Antibody substitutions against a Weeksellaceae UPF0102 protein

The target is UPF0102 protein E4J94_08905 from Weeksellaceae: MSVSYDFGREAEEFAVNYLMEKGYKILARNYFYRKAEIDIIAQLETEIIIIEVKARTSNYISEPETAVNMNKKKLLILAADDFIQKNNFISDVRFDILALLKKQQSWSVKHIINAFNASEI

The starting antibody Fv, numbered sequentially along each chain, is: VH: QVQLLQGGAGLLKPSETLSLTCAVYGGSLSSYYWSWIRQPPGKGLEWIGEISHTGIALYNPSLESRISISVDTSKNQVFLRVRFVTAADTAVYFCSGAEKITGLYYALSIWGQGTMVTVSS VL: DIVMTQSPLSLPVTPGEPASISCRSSQSLLRSDGLNILVWYLQKPGQAPHLLIYLASNRYSGVPGRFSGSGSGTDFTLKISRVEVEDVGVYYCMQDLTPADTFGQGTKLEIK

Predicted complex (target, then binder):
């Protein structure tokens, strides 16, 4: 396994723990549907939350943390719909970004709630 | 066995809108994801985009501003529109259905025979 | 976009002999669950493409056993153990890991 692969797994584990400490219930991780992969699916009260984890080790930002291209948004919506239907949820769906910056011994977290919505499609 | 019947006008003038149909027989639109792929004479294959039966379309970014893909579930049909055509849009256009091969993967296993579209100069 | 590069582009073969086609991607096609999202198609003269191999190494239903696929990451190979006359046509590799889906340039297999 490369260092970048291990970094991604570390970041996802941190994200899960962070969300659980904030009261989220983790419903699924690495949910695949067609060409889509949802990093984390969680529930907060009655709402289903689709979370994209973006992790980096450098303060240099070549693109905005909130950037999710149109095809990526569409794929996330398709996968969320599949998850909702398969599990018989009637919940509202929210799409978040959890941006993580690895510092020496800790993580800096930016939780962007409602980073986009289905109406943008 | 699912079969695809393609239709639409084959000869266009520059700046016109290309409109193609793909009628699906022997199956439901909801069982597959639908793609349009084109092939200029003597050239390779180019993916145009795909659409779910619920109407969510993914487009090739190089063509996105000019194309739309749609479905009509009542007619069991898939459509392609390409606006402002030029000679570069001259190609054989294929519709194709992505079949669920495994629980985690869909593959383009069902193909129409193609529609030759010529854009005159 | 992920660039798919095939070699050779032209492959004349004597019937009964083996054939091998290479496909290389500009980025890894290995998905996080370990699947290689690489597909092979054959387009026979005057026909639409048809599916040969999915997920790099799995033969689609009805594809003869003389066809095999291998490879991982960025390097993939399609092999025909004994070429038959009916195998003529253009072979394409394709990735559908990330849109836009992209094809290789094609390899035209011809009988010498």
């Amino acid at each position: 396994m490369s260092v970048s692969y291990d970094f991604g797994r570390e970041a996802e584990e941190f994200a899960v723990n962070y969300l659980m400490e904030k009261g989220y219930k983790i419903l699924a991780r690495n949910y695949f549907y067609r060409k889509a992969e949802i990093d984390i699916i969680a529930q907060l009260e009655t709402e289903i939350i689709i979370i994209e984890v973006k992790a980096r080790t450098s303060n240099y930002i070549s693109e905005p943390e909130t950037a999710v291209n149109m095809n990526k948004k569409k794929l996330l919506i398709l996968a969320a719909d599949d998850f909702i239907q398969k599990n018989n949820f009637i919940s509202d769906v929210r799409f978040d970004i959890l941006a993580l910056l690895k510092k020496q011994q800790s993580w800096s977290v930016k939780h962007i709630i409602n980073a986009f919505n289905a109406s943008e499609i | 066995q699912v079969q695809l019947l393609q239709g639409g006008a084959g000869l266009l003038k520059p700046s016109e809108t290309l409109s193609l149909t793909c009628a699906v027989y022997g199956g439901s639109l909801s069982s597959y994801y639908w793609s349009w792929i084109r092939q200029p004479p003597g050239k390779g294959l180019e993916w145009i985009g795909e659409i779910s039966h619920t109407g969510i379309a993914l487009y090739n970014p190089s063509l996105e501003s000019r194309i739309s893909i749609s479905v009509d579930t009542s007619k069991n049909q898939v459509f392609l529109r390409v606006r402002f055509v030029t000679a570069a849009d001259t190609a054989v256009y294929f519709c194709s259905g992505a079949e669920k091969i495994t629980g985690l993967y869909y593959a383009l296993s069902i193909w129409g025979q193609g529609t030759m579209v010529t854009v005159s100069s | 976009d992920i660039v798919m590069t095939q070699s050779p582009l032209s492959l004349p073969v004597t019937p009964g002999e083996p054939a091998s086609i290479s496909c290389r991607s500009s980025q890894s096609l290995l998905r996080s669950d370990g699947l290689n999202i690489l597909v092979w198609y054959l387009q026979k003269p005057g026909q639409a493409p048809h599916l040969l191999i999915y997920l790099a190494s799995n033969r689609y239903s009805g594809v003869p056993g003389r066809f095999s696929g291998s490879g991982s990451g960025t390097d993939f190979t399609l092999k025909i153990s004994r070429v038959e006359v009916e195998d003529v046509g253009v072979y394409y590799c394709m990735q559908d890991l990330t849109p836009a889906d992209t094809f290789g340039q094609g390899t035209k297999l011809e009988i010498k």

Nothing here has been made or tested; all structures and binding effects are predictions.

How does heavy-chain L104G change predicted affinity for the target? It probably raises it. In CDR-H3, leucine only grazes target F32 and R34, whereas glycine makes a backbone-to-backbone hydrogen bond with R34, and nearby heavy-chain Y106 gains contact with target Y33. Losing the side chain plausibly lets the loop settle closer. This variant becomes the parent sequence, the best so far, on which later rounds build.

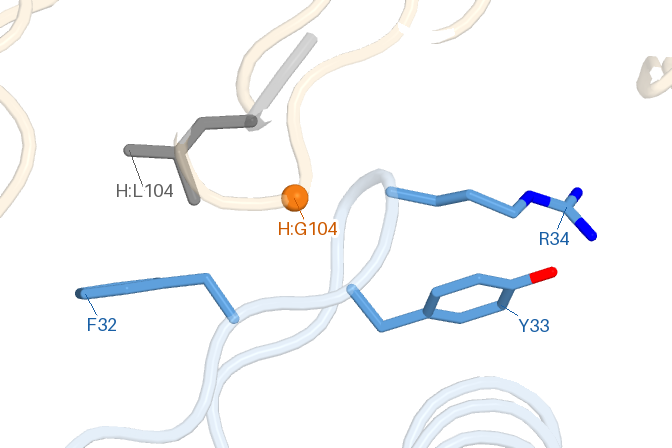
Heavy-chain L104G near target F32, Y33 and R34, with the old side chain gray, the new one orange and target residues blue. In every panel, a dashed line is a polar contact in that particular model; the text counts only contacts that most of the models share.

Judge heavy-chain E50Y/Y106E with light-chain R31I/L97D: does predicted binding drop? Yes, sharply, and the variant is discarded. No reliable complex emerges. In the parent, heavy-chain E50 forms salt bridges with target R34 and K35, heavy-chain Y106 rests against target Y33 and R34, and light-chain R31 against target F32. Neutral tyrosine cannot replace those salt bridges, though any of the substitutions could contribute.

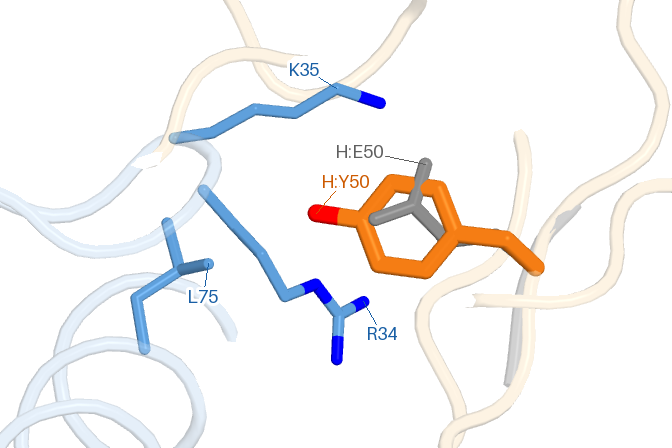
Heavy-chain E50Y, overlaid on the parent's pose, with target R34, K35 and L75.

Would heavy-chain Y33A make a stronger or weaker candidate in the modelling? Neither; it seems equivalent, so the parent stays. Tyrosine and alanine both lie against target R34, suggesting that this CDR-H1 contact does not need an aromatic ring.

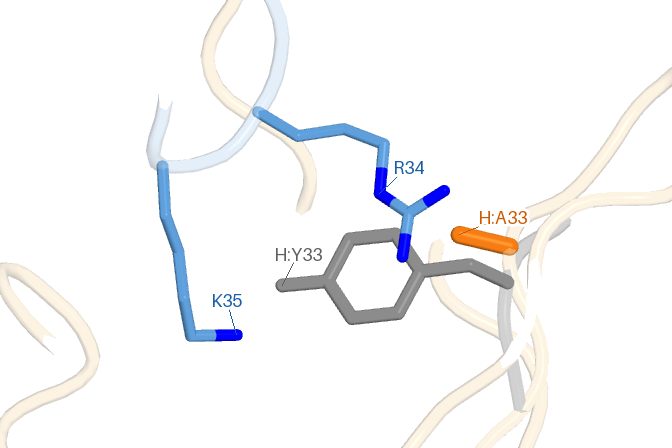
Heavy-chain Y33A beside target R34 and K35.

Compared with the parent sequence, does heavy-chain L58F/K100E with light-chain L97F improve predicted binding? Yes, and all are carried forward. In CDR-H3, heavy-chain K100 puts a positive charge near target K86; glutamate turns that repulsion into a salt bridge. In CDR-H2, the larger F58 keeps leucine's contacts with target N71, K74 and L75 and also reaches L78. Light-chain 97 only brushes target K35 either way. Both heavy-chain changes are plausible contributors, but neither is isolated.

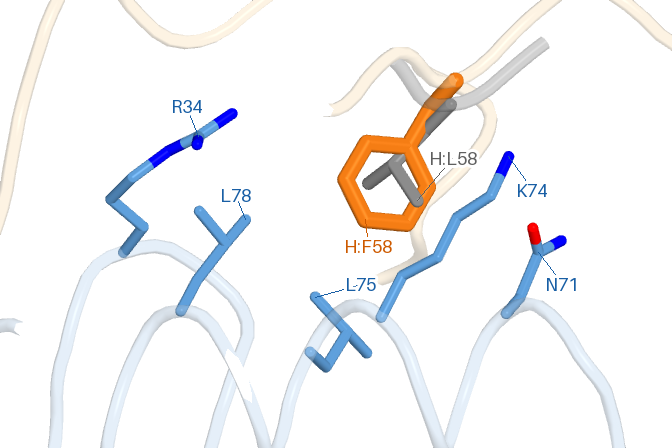
Heavy-chain L58F among target R34, N71, K74, L75 and L78.

Would one expect heavy-chain Y33A/Y105S with light-chain D96V/D101S to bind less well than the parent? No, better binding is expected, and this becomes the parent sequence. In CDR-L3, light-chain 101 trades a salt bridge to target K35 for a hydrogen bond, and heavy-chain Y106 also bonds to that lysine. Heavy-chain I56 gains target I77, while heavy-chain E50 loses its bridge to R34. Heavy-chain A33 still meets R34; heavy-chain S105 and light-chain V96 make only glancing contact. These mixed changes do not clearly explain the gain.

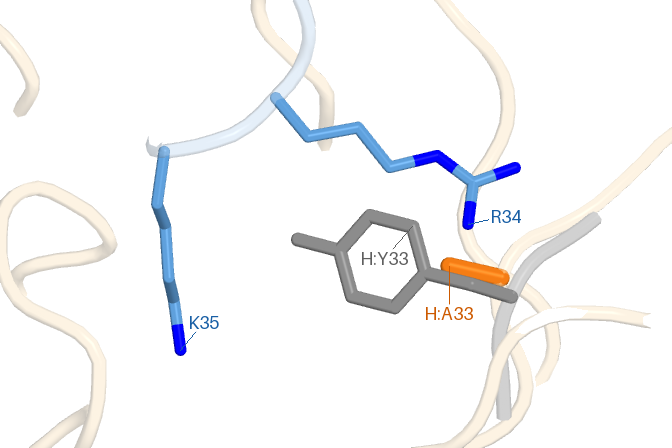
Heavy-chain Y33A next to target R34 and K35.

How does heavy-chain S105Q with light-chain T98D/S101F change predicted affinity? It probably lowers it greatly, and the parent stands. Target K35 loses its hydrogen bonds to light-chain 98 and 101 and heavy-chain Y106. Phenylalanine can lean on the lysine, but its ring cannot replace serine's hydroxyl, which may account for part of the loss. Heavy-chain 105 remains marginal to target R34.

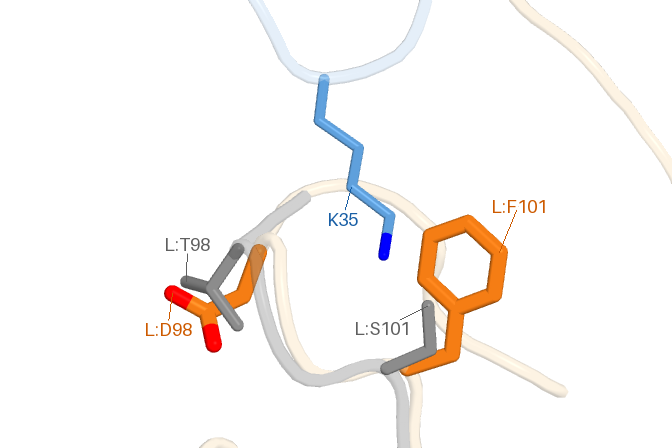
Light-chain S101F and T98D around target K35.

Judge heavy-chain A33Q/S52D/E100I with light-chain T98Y: does modelled binding drop? Yes, so it is set aside. Heavy-chain I100 lies against target Y33 and R34 but cannot form glutamate's salt bridge with K86. Heavy-chain D52 presses a charge against hydrophobic target L78, which serine only skims. Either could be costly. Heavy-chain 33 and light-chain 98 keep their contacts.

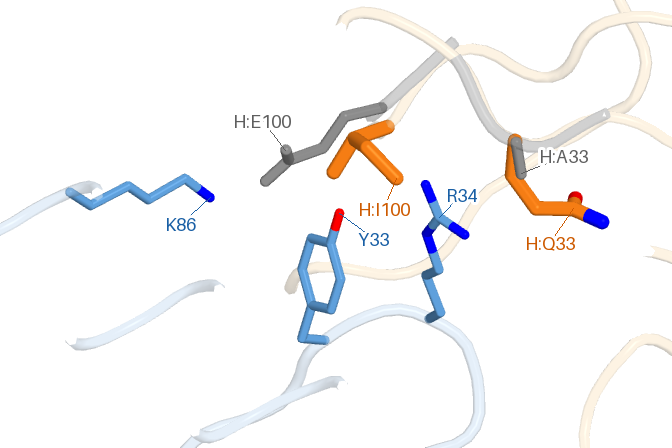
Heavy-chain E100I and A33Q with target Y33, R34 and K86.

Would heavy-chain A33P/G103H/S105T be a stronger or weaker predicted binder? Weaker, it seems, and it is not kept. Proline still meets target R34 and histidine, like glycine, grazes target F32, while threonine loses serine's faint contact with R34. Heavy-chain Y106 leaves target K35 for Y33, so the cost may come indirectly from a shifted CDR-H3.

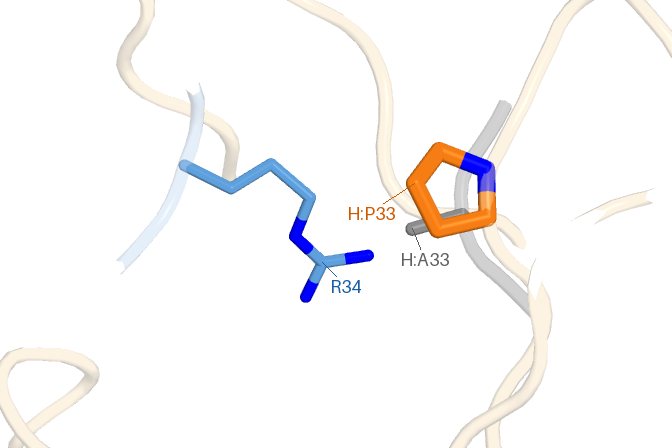
Heavy-chain A33P against target R34.

Does heavy-chain A33F/F58L/S105T with light-chain S101D improve on the parent's predicted binding? No, it declines steeply and the parent remains. Heavy-chain F33 adds contact with target Y33 and L78, heavy-chain L58 keeps phenylalanine's partners, and light-chain D101 restores the salt bridge to target K35. However, light-chain T98 and P99 lose their backbone hydrogen bonds to K35, and heavy-chain I56 loses target I77. The added contacts apparently do not compensate.

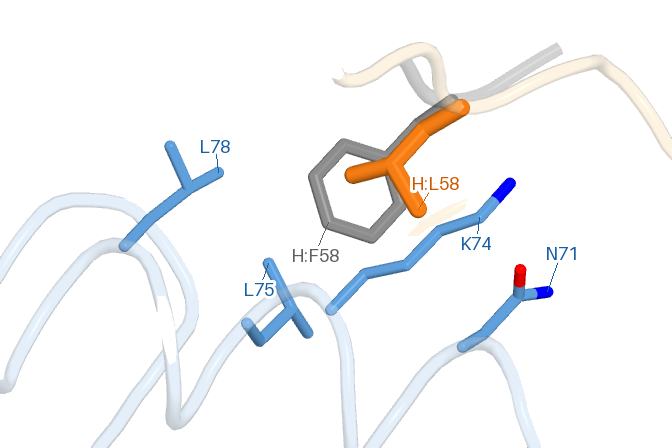
Heavy-chain F58L with target N71, K74, L75 and L78.

Would one anticipate heavy-chain A33K/G103A/G104E with light-chain P99I to bind less well? Yes, much weaker binding is predicted, with no dependable docking, and it is dropped. In the parent, heavy-chain A33 and G104 both meet target R34, so lysine could bring repulsion and glutamate could crowd the backbone bond. Isoleucine may also loosen the loop where light-chain P99 meets target K35 and N71.

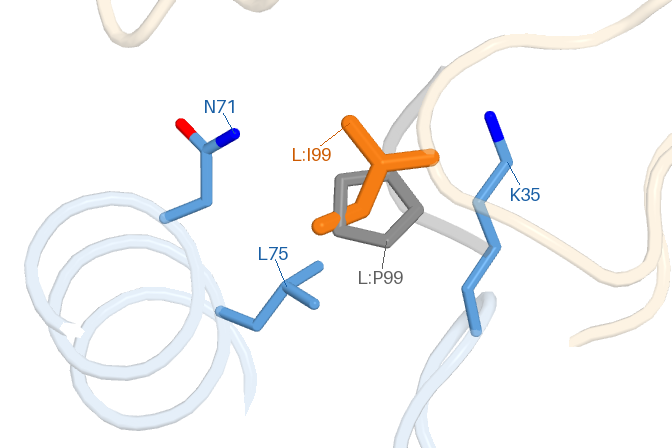
Light-chain P99I near target K35, N71 and L75.

How does light-chain A100E change predicted affinity? It probably leaves it unchanged, and alanine stays. Alanine just brushes target K35, while glutamate hydrogen-bonds to target N71. The new bond may merely repay the cost of drawing a charged group away from water.

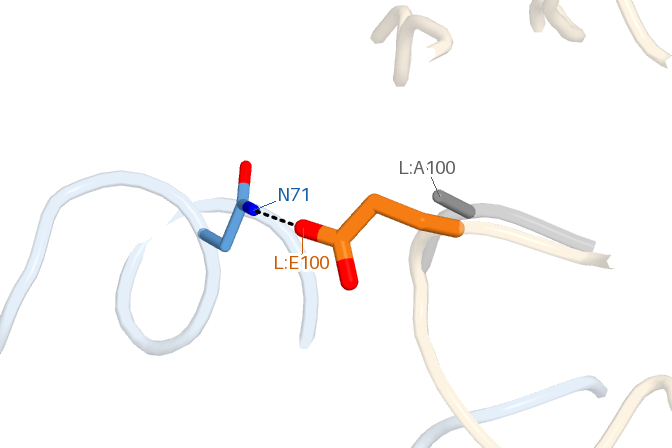
Light-chain A100E beside target N71.

Judge heavy-chain F58A/G104Q with light-chain S32Y: does predicted binding drop? Yes, severely; no convincing complex forms and the parent is retained. Alanine removes the ring that covers target N71, K74 and L75, and glutamine adds bulk where glycine bonds to target R34. In CDR-L1, tyrosine may be too long to reproduce serine's hydrogen bond to target E37. Their separate effects are unknown.

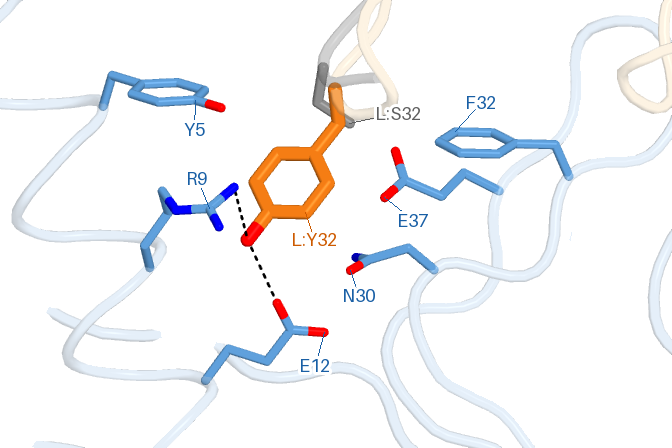
Light-chain S32Y with target Y5, R9, E12, N30, F32 and E37.

Would light-chain F97Y be a stronger or weaker candidate? Neither; predicted binding seems equivalent, so phenylalanine stays. Both rings hardly reach target K35, and the added hydroxyl finds no partner on the target.

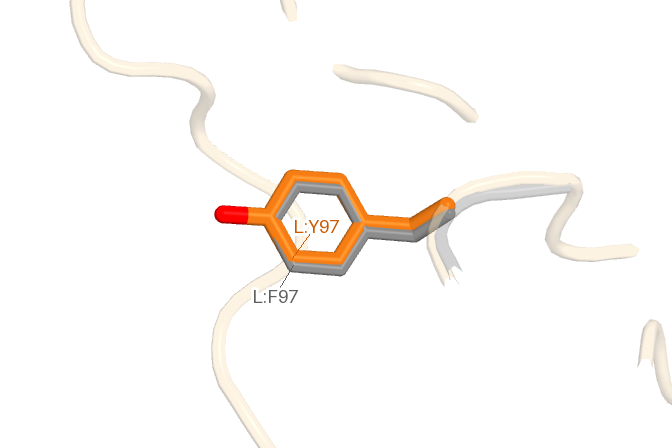
Light-chain F97Y, with no target residue near enough to draw.

Does heavy-chain F58D/G104P with light-chain S101G improve predicted binding over the parent sequence? No, it falls heavily, leaving no trustworthy pose, and is rejected. Aspartate puts a charge where the ring meets target L75. Proline restricts the backbone that bonds with target R34, and glycine removes the hydroxyl that holds target K35. Each is a plausible cause.

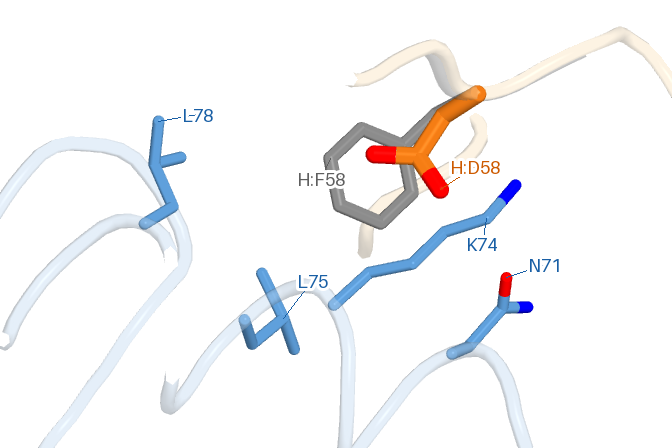
Heavy-chain F58D, overlaid on the parent's pose, with target N71, K74, L75 and L78.

Would one expect heavy-chain G103H with light-chain V96I/T98D to bind less well? No, comparable binding is expected, and the parent stays. Light-chain I96 rests more fully on target K35, although heavy-chain Y106 loses its hydrogen bond there. Light-chain D98 keeps threonine's bond to K35, which uses the backbone, and heavy-chain 103 still only skims target F32. G103H and T98D thus seem tolerable here, despite appearing in earlier weaker variants.

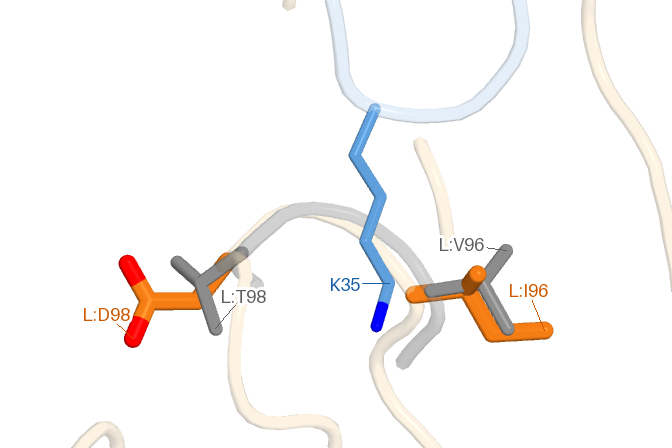
Light-chain T98D and V96I around target K35.

How does heavy-chain G104D with light-chain S32V/F97E change predicted affinity? It probably lowers it, so the variant is not adopted. Heavy-chain D104 touches target F32 but loses the backbone bond to R34. Light-chain V32 meets target N30 and F32 but has no hydroxyl for E37, and light-chain E97 makes no lasting contact. Target K35 also loses bonds to heavy-chain Y106 and light-chain T98. The new packing seems a poor exchange for these hydrogen bonds.

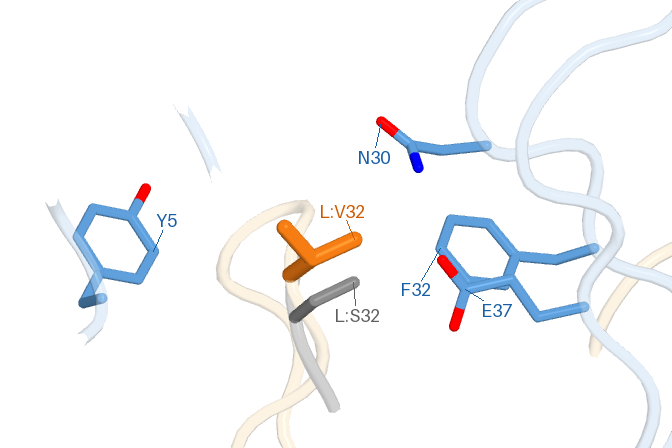
Light-chain S32V near target Y5, N30, F32 and E37.

Judge heavy-chain Y106Q: does predicted binding drop? No, it holds steady, and the parent is kept. Glutamine lies against target R34 and K35 as tyrosine does, without the hydrogen bond to K35. Heavy-chain G104 loses its backbone bond to R34, but heavy-chain A98 and S105 gain such bonds, which may compensate.

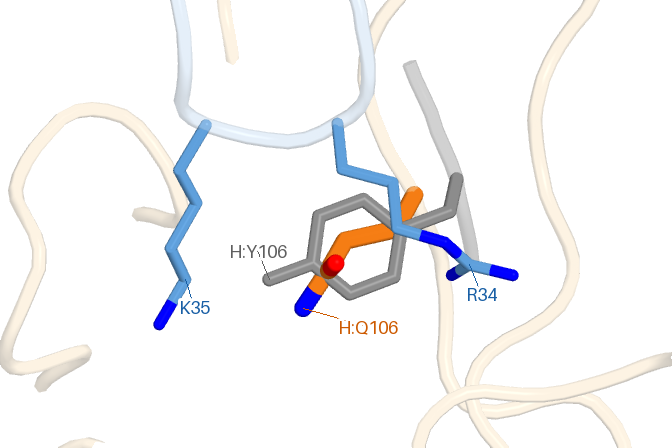
Heavy-chain Y106Q with target R34 and K35.

The best design overall comes from round five and is predicted to bind far better than the start. It carries heavy-chain Y33A/L58F/K100E/L104G/Y105S and light-chain D96V/L97F/D101S.

Its sequence is: VH: QVQLLQGGAGLLKPSETLSLTCAVYGGSLSSYAWSWIRQPPGKGLEWIGEISHTGIAFYNPSLESRISISVDTSKNQVFLRVRFVTAADTAVYFCSGAEEITGGSYALSIWGQGTMVTVSS VL: DIVMTQSPLSLPVTPGEPASISCRSSQSLLRSDGLNILVWYLQKPGQAPHLLIYLASNRYSGVPGRFSGSGSGTDFTLKISRVEVEDVGVYYCMQVFTPASTFGQGTKLEIK

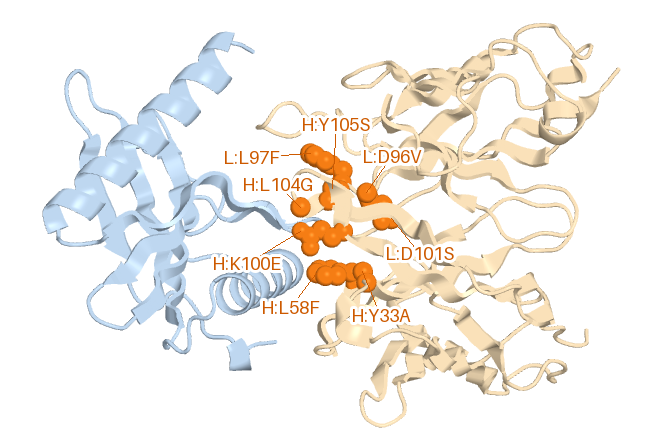
The final complex, with the target pale blue, the antibody pale orange and side chains that differ from the start as orange spheres.

The predictions favor a binder that surrounds the target's R34–K35 loop with polar partners. For R34, that means close backbone contact from CDR-H3, with glycine at heavy-chain 104, the only substitution that helps on its own. For K35, it means acidic heavy-chain E50, a small hydroxyl at light-chain 101 and the backbone of light-chain T98 and P99. Tyrosine or glutamine at heavy-chain 106 can lie against both target residues.

Around this core, the predictions favor hydrophobic heavy-chain I56 and F58 against the target helix spanning N71 to L78, an acid at heavy-chain 100 facing target K86, and light-chain S32 bonding to target E37 while light-chain R31 and D33 rest on F32. Alanine suffices at heavy-chain 33, and light-chain 97 and 100 tolerate some change.

The changes to avoid, judging mostly from combined substitutions, are adding a side chain at heavy-chain 104, shrinking or charging heavy-chain 58, removing the acids at heavy-chain 50 and 100, and replacing the serines at light-chain 32 and 101. An extra contact alone does not guarantee better predicted binding.